# Nanobody variants against a bacterial HTH cro/C1-type protein

The surface covered by this nanobody was a mostly helical patch of a bacterial HTH cro/C1-type domain-containing protein, where exposed phenylalanines lay beside acidic side chains and short loops. All structures and outcomes described here were predicted by a structural model and, though plausible, remain unverified.

Target sequence: MISGVFASGGATLVQKGLRSLTTTKIAPIHPGEVLMEDFIEGFGITQHKLAVAIDVPPRRINEIVHGKRGITADTAMRLSRYFGTTPGFWMNLQMRYELDRAEDMLGDTLSGIVPLTMVEVA

Starting nanobody, numbered sequentially rather than by an antibody scheme: AVQLQASGGGFVQPGGSLRLSCAASGFTSSIKMMGWFRQAPGKEREFVSYIVLKRGNTYYEDSVKGRFTISRDNSKNTVYLQMNSLRAEDTATYYCAAPRPNYFKAGESFYWGQGTQVTVSS

Computed backbone of the complex, before any changes:
């Protein structure tokens, strides 16, 4: 299994470069998990020191780390300045999380939507 | 203190490849993460990639994702950046960096290597 996904048979072709499977699913990875486990830990700081350094309430960082709050553009810009990434780095983590979560929540709902390219000509 | 030595830069044609190396020496047990940044003339230094040394997790700026690969050899205290499919826009001085753990005093929050020049031109 590549990071964040493992398979339980039956969904192989759908997973060429994708992670979603029909029977065994990996929970979407919240960007707060990346923030805490790799960046806060990797820089050897605390949630409180980060909050002070980027001038946000400590509750905001705590809620993001615990998956209760998403990363907004404002937060992404502050994190990027501090950690040396781009704002897009953090926004893309958030976007991936939202798409993965939406995929899990929608289930088969999307199959009822006919792509425009499948117009019948009969 | 930690010292970082970057090497492997050079002149290459568009579409070509280069491999950068960054060897860490000194009190290397204190560093948990290493990465690459780059700076083109007249521009701010920008993030390229991070690797978490213990876990091996990797992170990339979007413009290099799929073309650059960061890796590490912990037995040599060295990280690498394999740069494939190089473009003119990748021309920059590349810097190896490591965040300083538990850093809370005024001053630099990173150890920085000397830059190594990468020039992509036909």
């Amino acid at each position: 299994m590549i990071s964040g996904v493992f398979a339980s048979g039956g969904a192989t072709l759908v997973q060429k470069g994708l992670r979603s499977l029909t029977t065994t699913k990996i929970a979407p990875i919240h960007p707060g998990e990346v923030l805490m486990e790799d960046f806060i830990e990797g820089f050897g700081i605390t949630q409180h020191k980060l909050a002070v350094a980027i001038d946000v309430p400590p509750r905001r960082i705590n809620e993001i780390v615990h998956g209760k709050r998403g990363i907004t553009a404002d937060t992404a810009m502050r994190l990027s300045r501090y950690f040396g990434t781009t704002p897009g780095f953090w926004m893309n983590l958030q976007m991936r999380y939202e798409l993965d979560r939406a995929e899990d929540m929608l289930g088969d709902t999307l199959s009822g939507i006919v792509p425009l390219t499948m117009v019948e000509v009969a | 203190a930690v010292q970082l030595q970057a090497s492997g830069g050079g002149f290459v044609q568009p579409g070509g490849s280069l491999r950068l190396s960054c060897a860490a020496s000194g009190f290397t047990s204190s560093i948990k993460m290493m990465g690459w940044f780059r700076q083109a003339p007249g521009k701010e230094r920008e993030f390229v990639s991070y690797i978490v040394l213990k876990r091996g997790n990797t992170y990339y700026e979007d413009s290099v994702k799929g073309r650059f690969t960061i890796s590490r050899d912990n037995s040599k205290n060295t990280v690498y950046l394999q740069m494939n499919s190089l473009r003119a826009e990748d021309t920059a001085t590349y810097y190896c960096a490591a965040p300083r753990p538990n850093y809370f005093k005024a001053g630099e929050s990173f150890y920085w290597g000397q830059g190594t020049q990468v020039t992509v031109s036909s």

In the starting model, binder residues M33, Y50, P99 and F110 gathered around target F43. The binder's V52, R55, N57 and Y59, all in CDR2, met target D38, while framework residues lay against the target loop from G84 to T86. This design served as the first lead.

## Trial 1: R55Q

The R55Q variant was predicted to be a weaker binder than the current lead. R55 had formed salt bridges with target E37 and D38, and with glutamine no reliable pose emerged. Glutamine probably gave up those bridges without placing its amide where it could compensate.

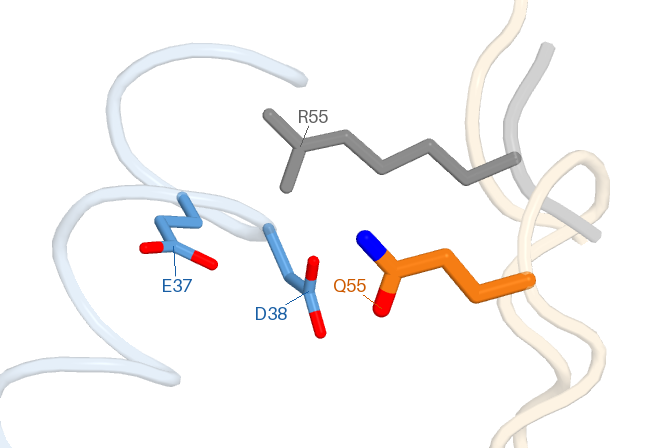
R55Q beside target E37 and D38, with the old side chain gray, the new one orange and target residues blue. Dashes in these pictures mark polar contacts in a single prediction; some don't hold up in repeat predictions, and the text doesn't count them.

## Trial 2: F104E

Of the current lead and the F104E variant, the better predicted binder was the lead. F104, in CDR3, had only grazed target K49. Glutamate might have paired with that lysine, yet the variant could not be placed with confidence, suggesting that nonpolar character suited this position better.

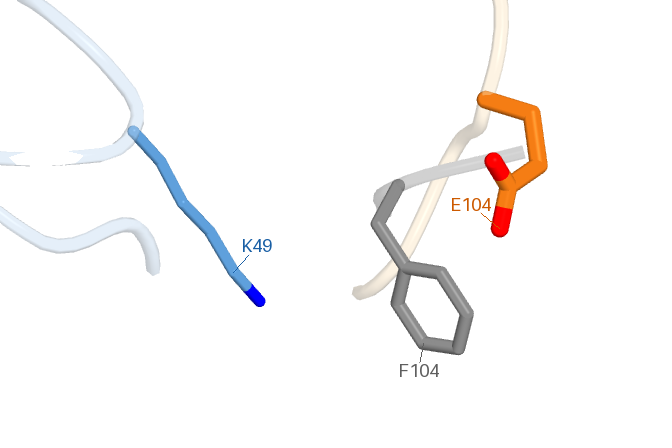
F104E near target K49, overlaid on the earlier pose.

## Trial 3: M33L/Y50M

Modelling M33L/Y50M suggested much poorer binding. M33, in CDR1, and Y50, in CDR2, had both rested against target F39 and F43, with Y50 also hydrogen-bonding to the backbone of target F83. Methionine could not reproduce the tyrosine hydroxyl, but the variant's pose was uncertain and neither edit was tested alone.

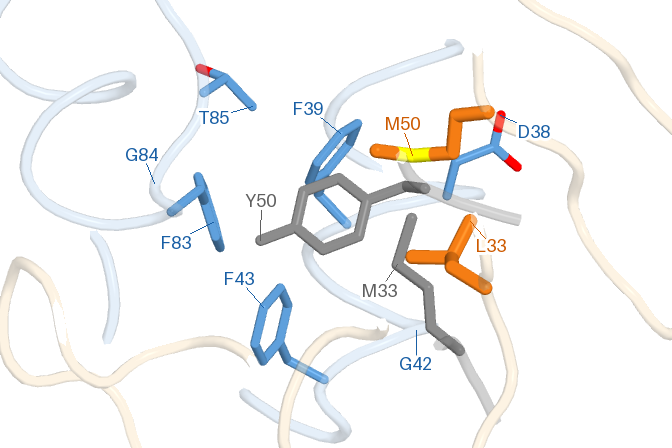
M33L/Y50M with target D38, F39, G42, F43 and F83 to T85.

## Trial 4: R55Y/Y59F

The R55Y/Y59F variant was computed to bind more weakly than the current lead. It lacked both the charge that had paired with target E37 and D38 and the Y59 hydroxyl that had bonded to D38. Either loss could have mattered, and no dependable pose distinguished them.

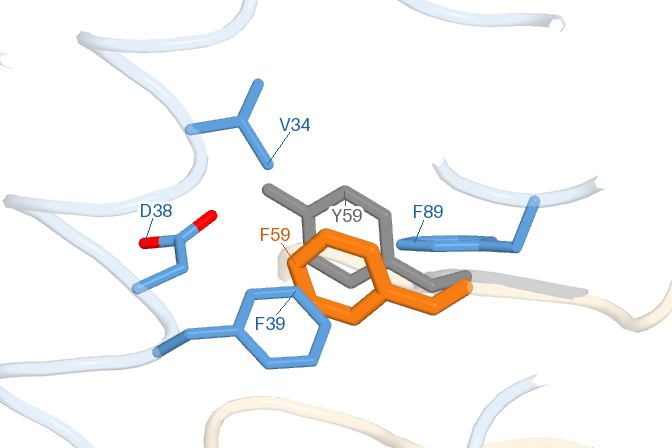
Y59F among target V34, D38, F39 and F89, overlaid on the earlier pose.

## Trial 5: F110I

Between the current lead and the F110I variant, the prediction favored the lead by far. F110, in CDR3, had leaned on target F43, whereas the variant had no well-defined placement. Isoleucine, shorter and branched near the backbone, probably fitted poorly where a flat ring had lain.

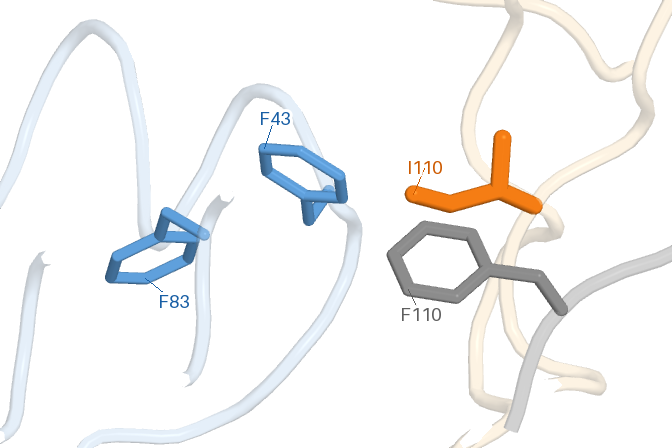
F110I beside target F43 and F83.

## Trial 6: Y50A

Modelling Y50A pointed to much poorer binding. Alanine removed the ring that had touched target F39 and F43 and the hydroxyl that had reached the F83 backbone, leaving no convincing pose. This single edit implicated Y50 as an anchor.

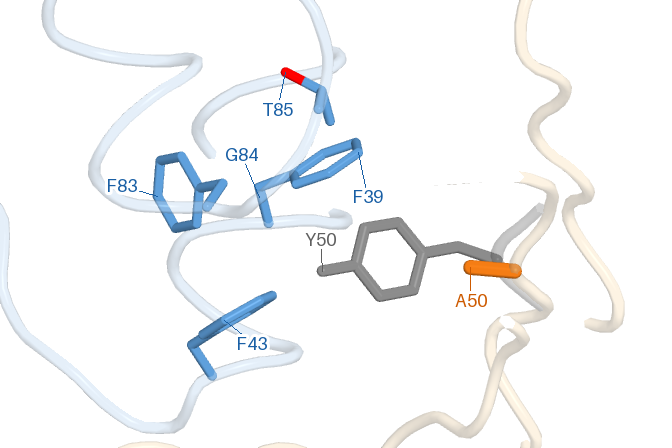
Y50A with target F39, F43 and F83 to T85, overlaid on the earlier pose.

## Trial 7: N102G

The N102G variant was predicted to be a stronger binder than the current lead. In CDR3, N102 had made a backbone-to-backbone hydrogen bond with target G44. Glycine kept it and also bonded to the backbone of target F43, while binder Y50 gained contact with target T85. Having no side chain, glycine tolerates unusual backbone angles, which may have let the loop settle closer. N102G was carried forward.

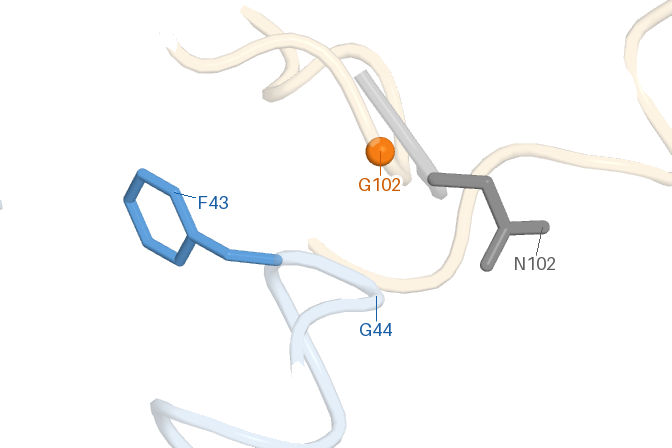
N102G beside target F43 and G44.

## Trial 8: Y59H

Of the current lead and the Y59H variant, the lead was expected to bind far better. Y59 had lain against target V34, D38, F39 and F89 and hydrogen-bonded to D38. The variant's placement was unresolved, and the smaller, more polar histidine probably could not cover this largely nonpolar patch.

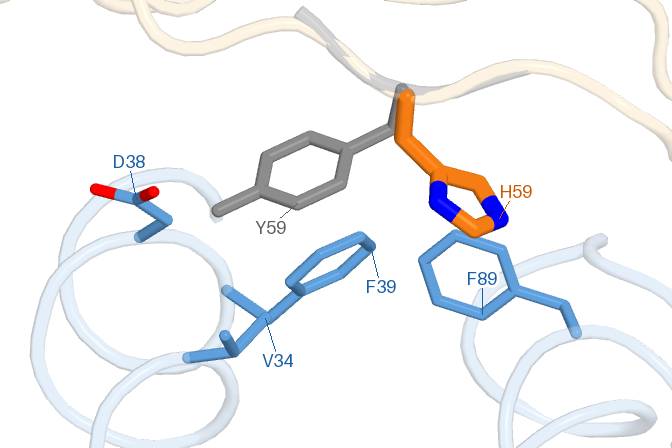
Y59H among target V34, D38, F39 and F89, overlaid on the earlier pose.

## Trial 9: N57K

The calculation for N57K suggested much poorer binding. N57 had sat against target D38 and hydrogen-bonded to it, but lysine yielded no trustworthy pose despite its complementary charge. A short amide apparently fitted where a long, flexible side chain did not.

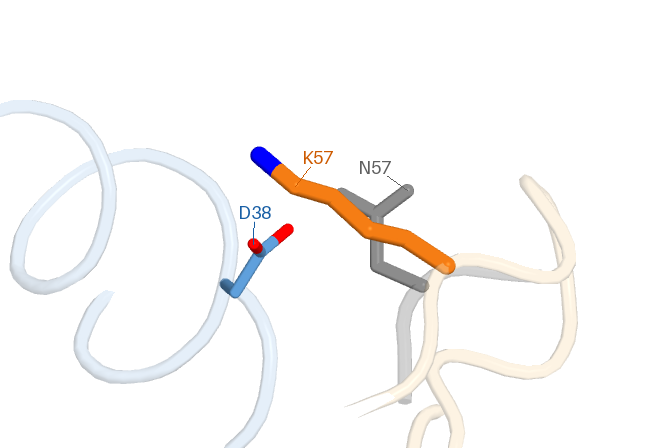
N57K beside target D38.

## Trial 10: Y50R/G102Y

The Y50R/G102Y variant was modelled as a far weaker binder than the current lead. Arginine replaced the ring lying against target F39, F43 and T85, and tyrosine added bulk where the binder backbone had met target F43 and G44. No clear pose remained. Losing Y50 might have sufficed, given trial 6, so the effect of G102Y stayed unknown.

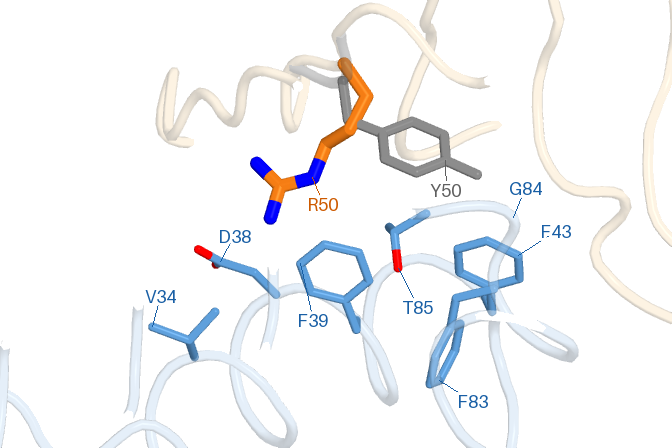
Y50R with target residues including F39, F43, F83 and T85, overlaid on the earlier pose.

## Trial 11: V52K/F104D

Between the current lead and V52K/F104D, the lead was by far the better predicted binder. V52 had touched target D38, and F104 by now rested on target I45 and K49. Both edits put charges where nonpolar side chains had packed, which may explain why the variant could not be reliably positioned.

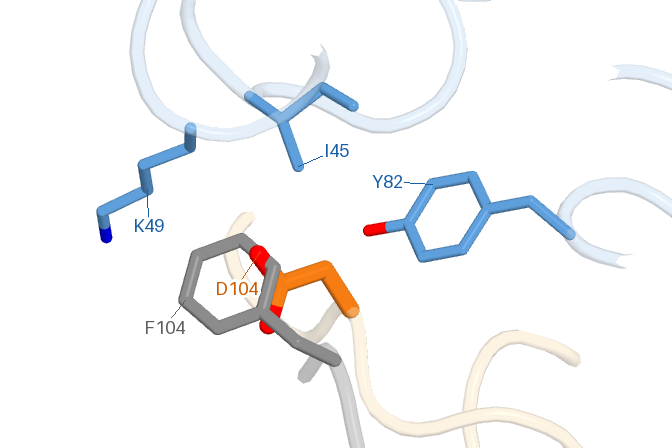
F104D near target I45, K49 and Y82.

## Trial 12: F104V

Modelling F104V suggested essentially unchanged binding. Phenylalanine had pressed against target I45 and K49, whereas valine merely brushed target I45 and Y82. The ring thus seemed dispensable when its replacement was nonpolar. The current lead kept F104.

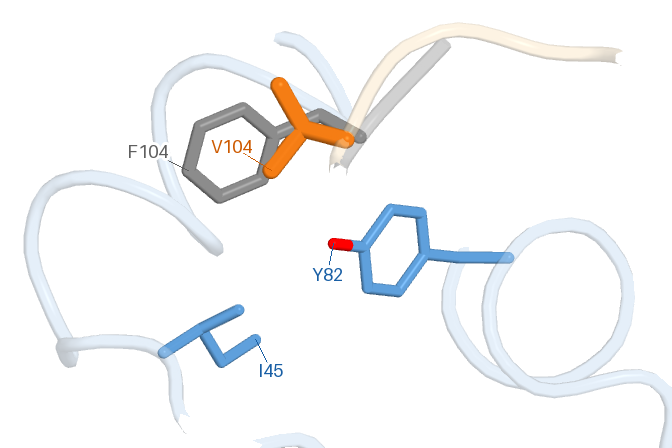
F104V near target I45 and Y82, with the old binder overlaid on the new pose.

## Trial 13: R55N

The R55N variant was predicted to bind more strongly than the current lead. Salt bridges to target E37 and D38 gave way to a hydrogen bond with D38, an exchange that did not itself explain the gain. Asparagine, shorter than arginine or glutamine, may have reached D38 at a smaller cost in side-chain freedom. R55N was carried forward.

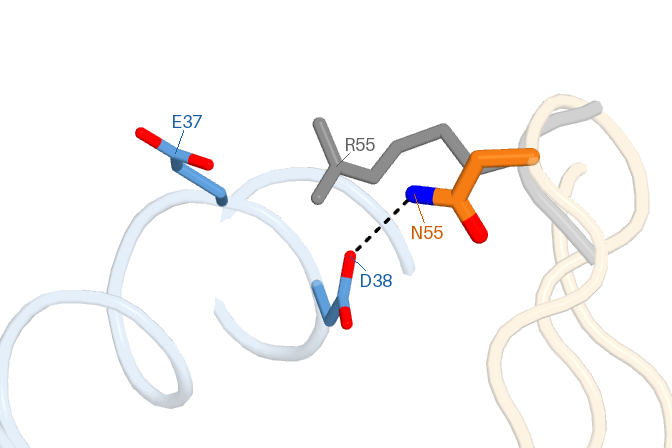
R55N beside target E37 and D38.

## Trial 14: V52Y/N55Y

Of the current lead and V52Y/N55Y, the lead was computed to be much the better binder. The compact V52 and N55 had both contacted target D38, and the variant found no settled pose. The large rings plausibly crowded this part of CDR2, although their effects could not be separated.

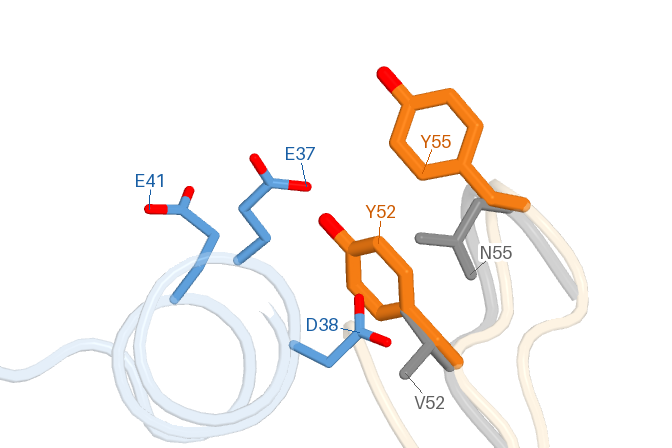
V52Y/N55Y near target E37, D38 and E41, overlaid on the earlier pose.

## Trial 15: F104I/S109I

Modelling F104I/S109I suggested much better binding. In the current lead, F104 had contacted target K49 and Y82, and I104 retained both while adding target A53. Also in CDR3, S109 had lacked a steady partner, but I109 nestled against target F43 and Y82. Binder Y103 gained a backbone hydrogen bond to Y82 as well. A broader hydrophobic contact probably helped, though neither edit could be credited alone. Both were carried forward.

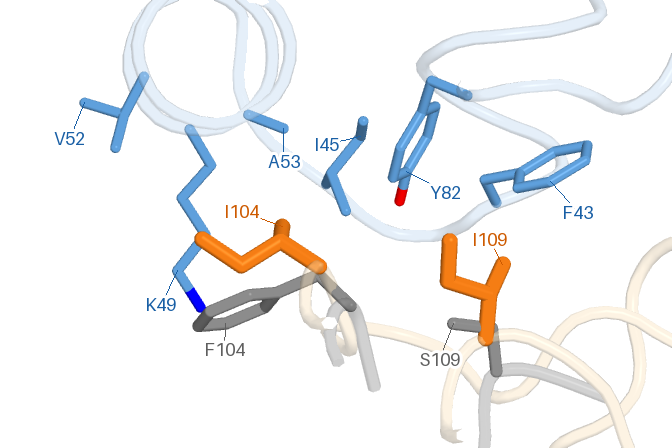
F104I/S109I among target F43, I45, K49, V52, A53 and Y82.

## Trial 16: Y50L

The Y50L variant was predicted to be a far weaker binder than the current lead. Leucine offered neither an aromatic face for target F39 and F43 nor a hydroxyl for the F83 backbone, and its pose was indeterminate. Hydrophobicity alone appeared insufficient here.

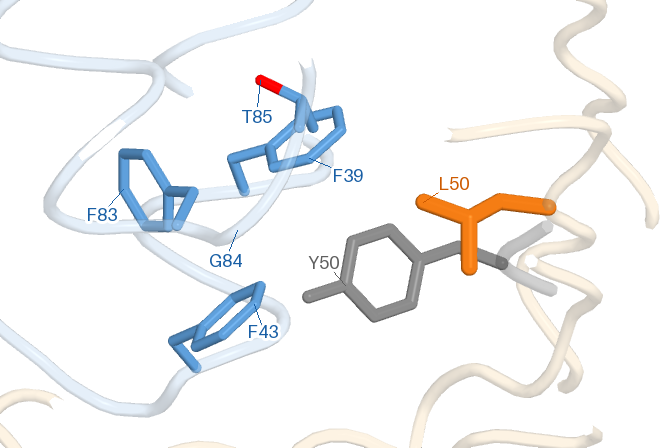
Y50L with target F39, F43 and F83 to T85.

## Trial 17: F110L

Between the current lead and the F110L variant, the better predicted binder was the lead. Leucine still touched target F43, but binder G102 lost its backbone bond to that residue, and binder I104 lost contact with target A53 and Y82. The ring of F110 may therefore have helped position the rest of CDR3.

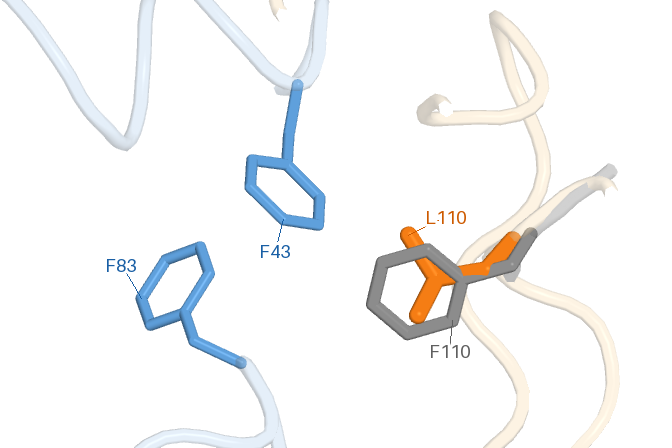
F110L beside target F43 and F83.

## The final design

The best design of the series carried R55N/N102G/F104I/S109I. It was predicted to bind far better than the start, with a confidently modelled interface.

Final sequence: AVQLQASGGGFVQPGGSLRLSCAASGFTSSIKMMGWFRQAPGKEREFVSYIVLKNGNTYYEDSVKGRFTISRDNSKNTVYLQMNSLRAEDTATYYCAAPRPGYIKAGEIFYWGQGTQVTVSS

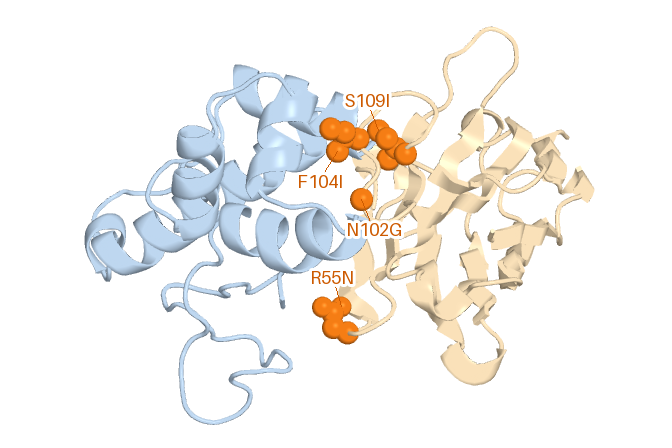
The final complex, with the target pale blue, the binder pale orange and side chains differing from the start as orange spheres.

## What this target wants from a binder

The predictions favored aromatic anchors on the target's phenylalanines: binder Y50 against F39 and F43, Y59 against F39 and F89, and F110 against F43, with both tyrosines also supplying hydrogen bonds. Around target D38, they favored the binder's compact V52 and the short amides of N55 and N57. In CDR3, they preferred glycine at 102 for backbone pairing, and isoleucines together at 104 and 109 to cover the surface around target Y82.

The changes to avoid, by these predictions, were replacing the aromatic anchors, even with other hydrophobic residues, and introducing charge merely because an opposite charge lay nearby, as with lysine at binder position 57 or an acid at 104. Large side chains at 52 and tyrosine at 55 also fared poorly, though they were tried only alongside other edits.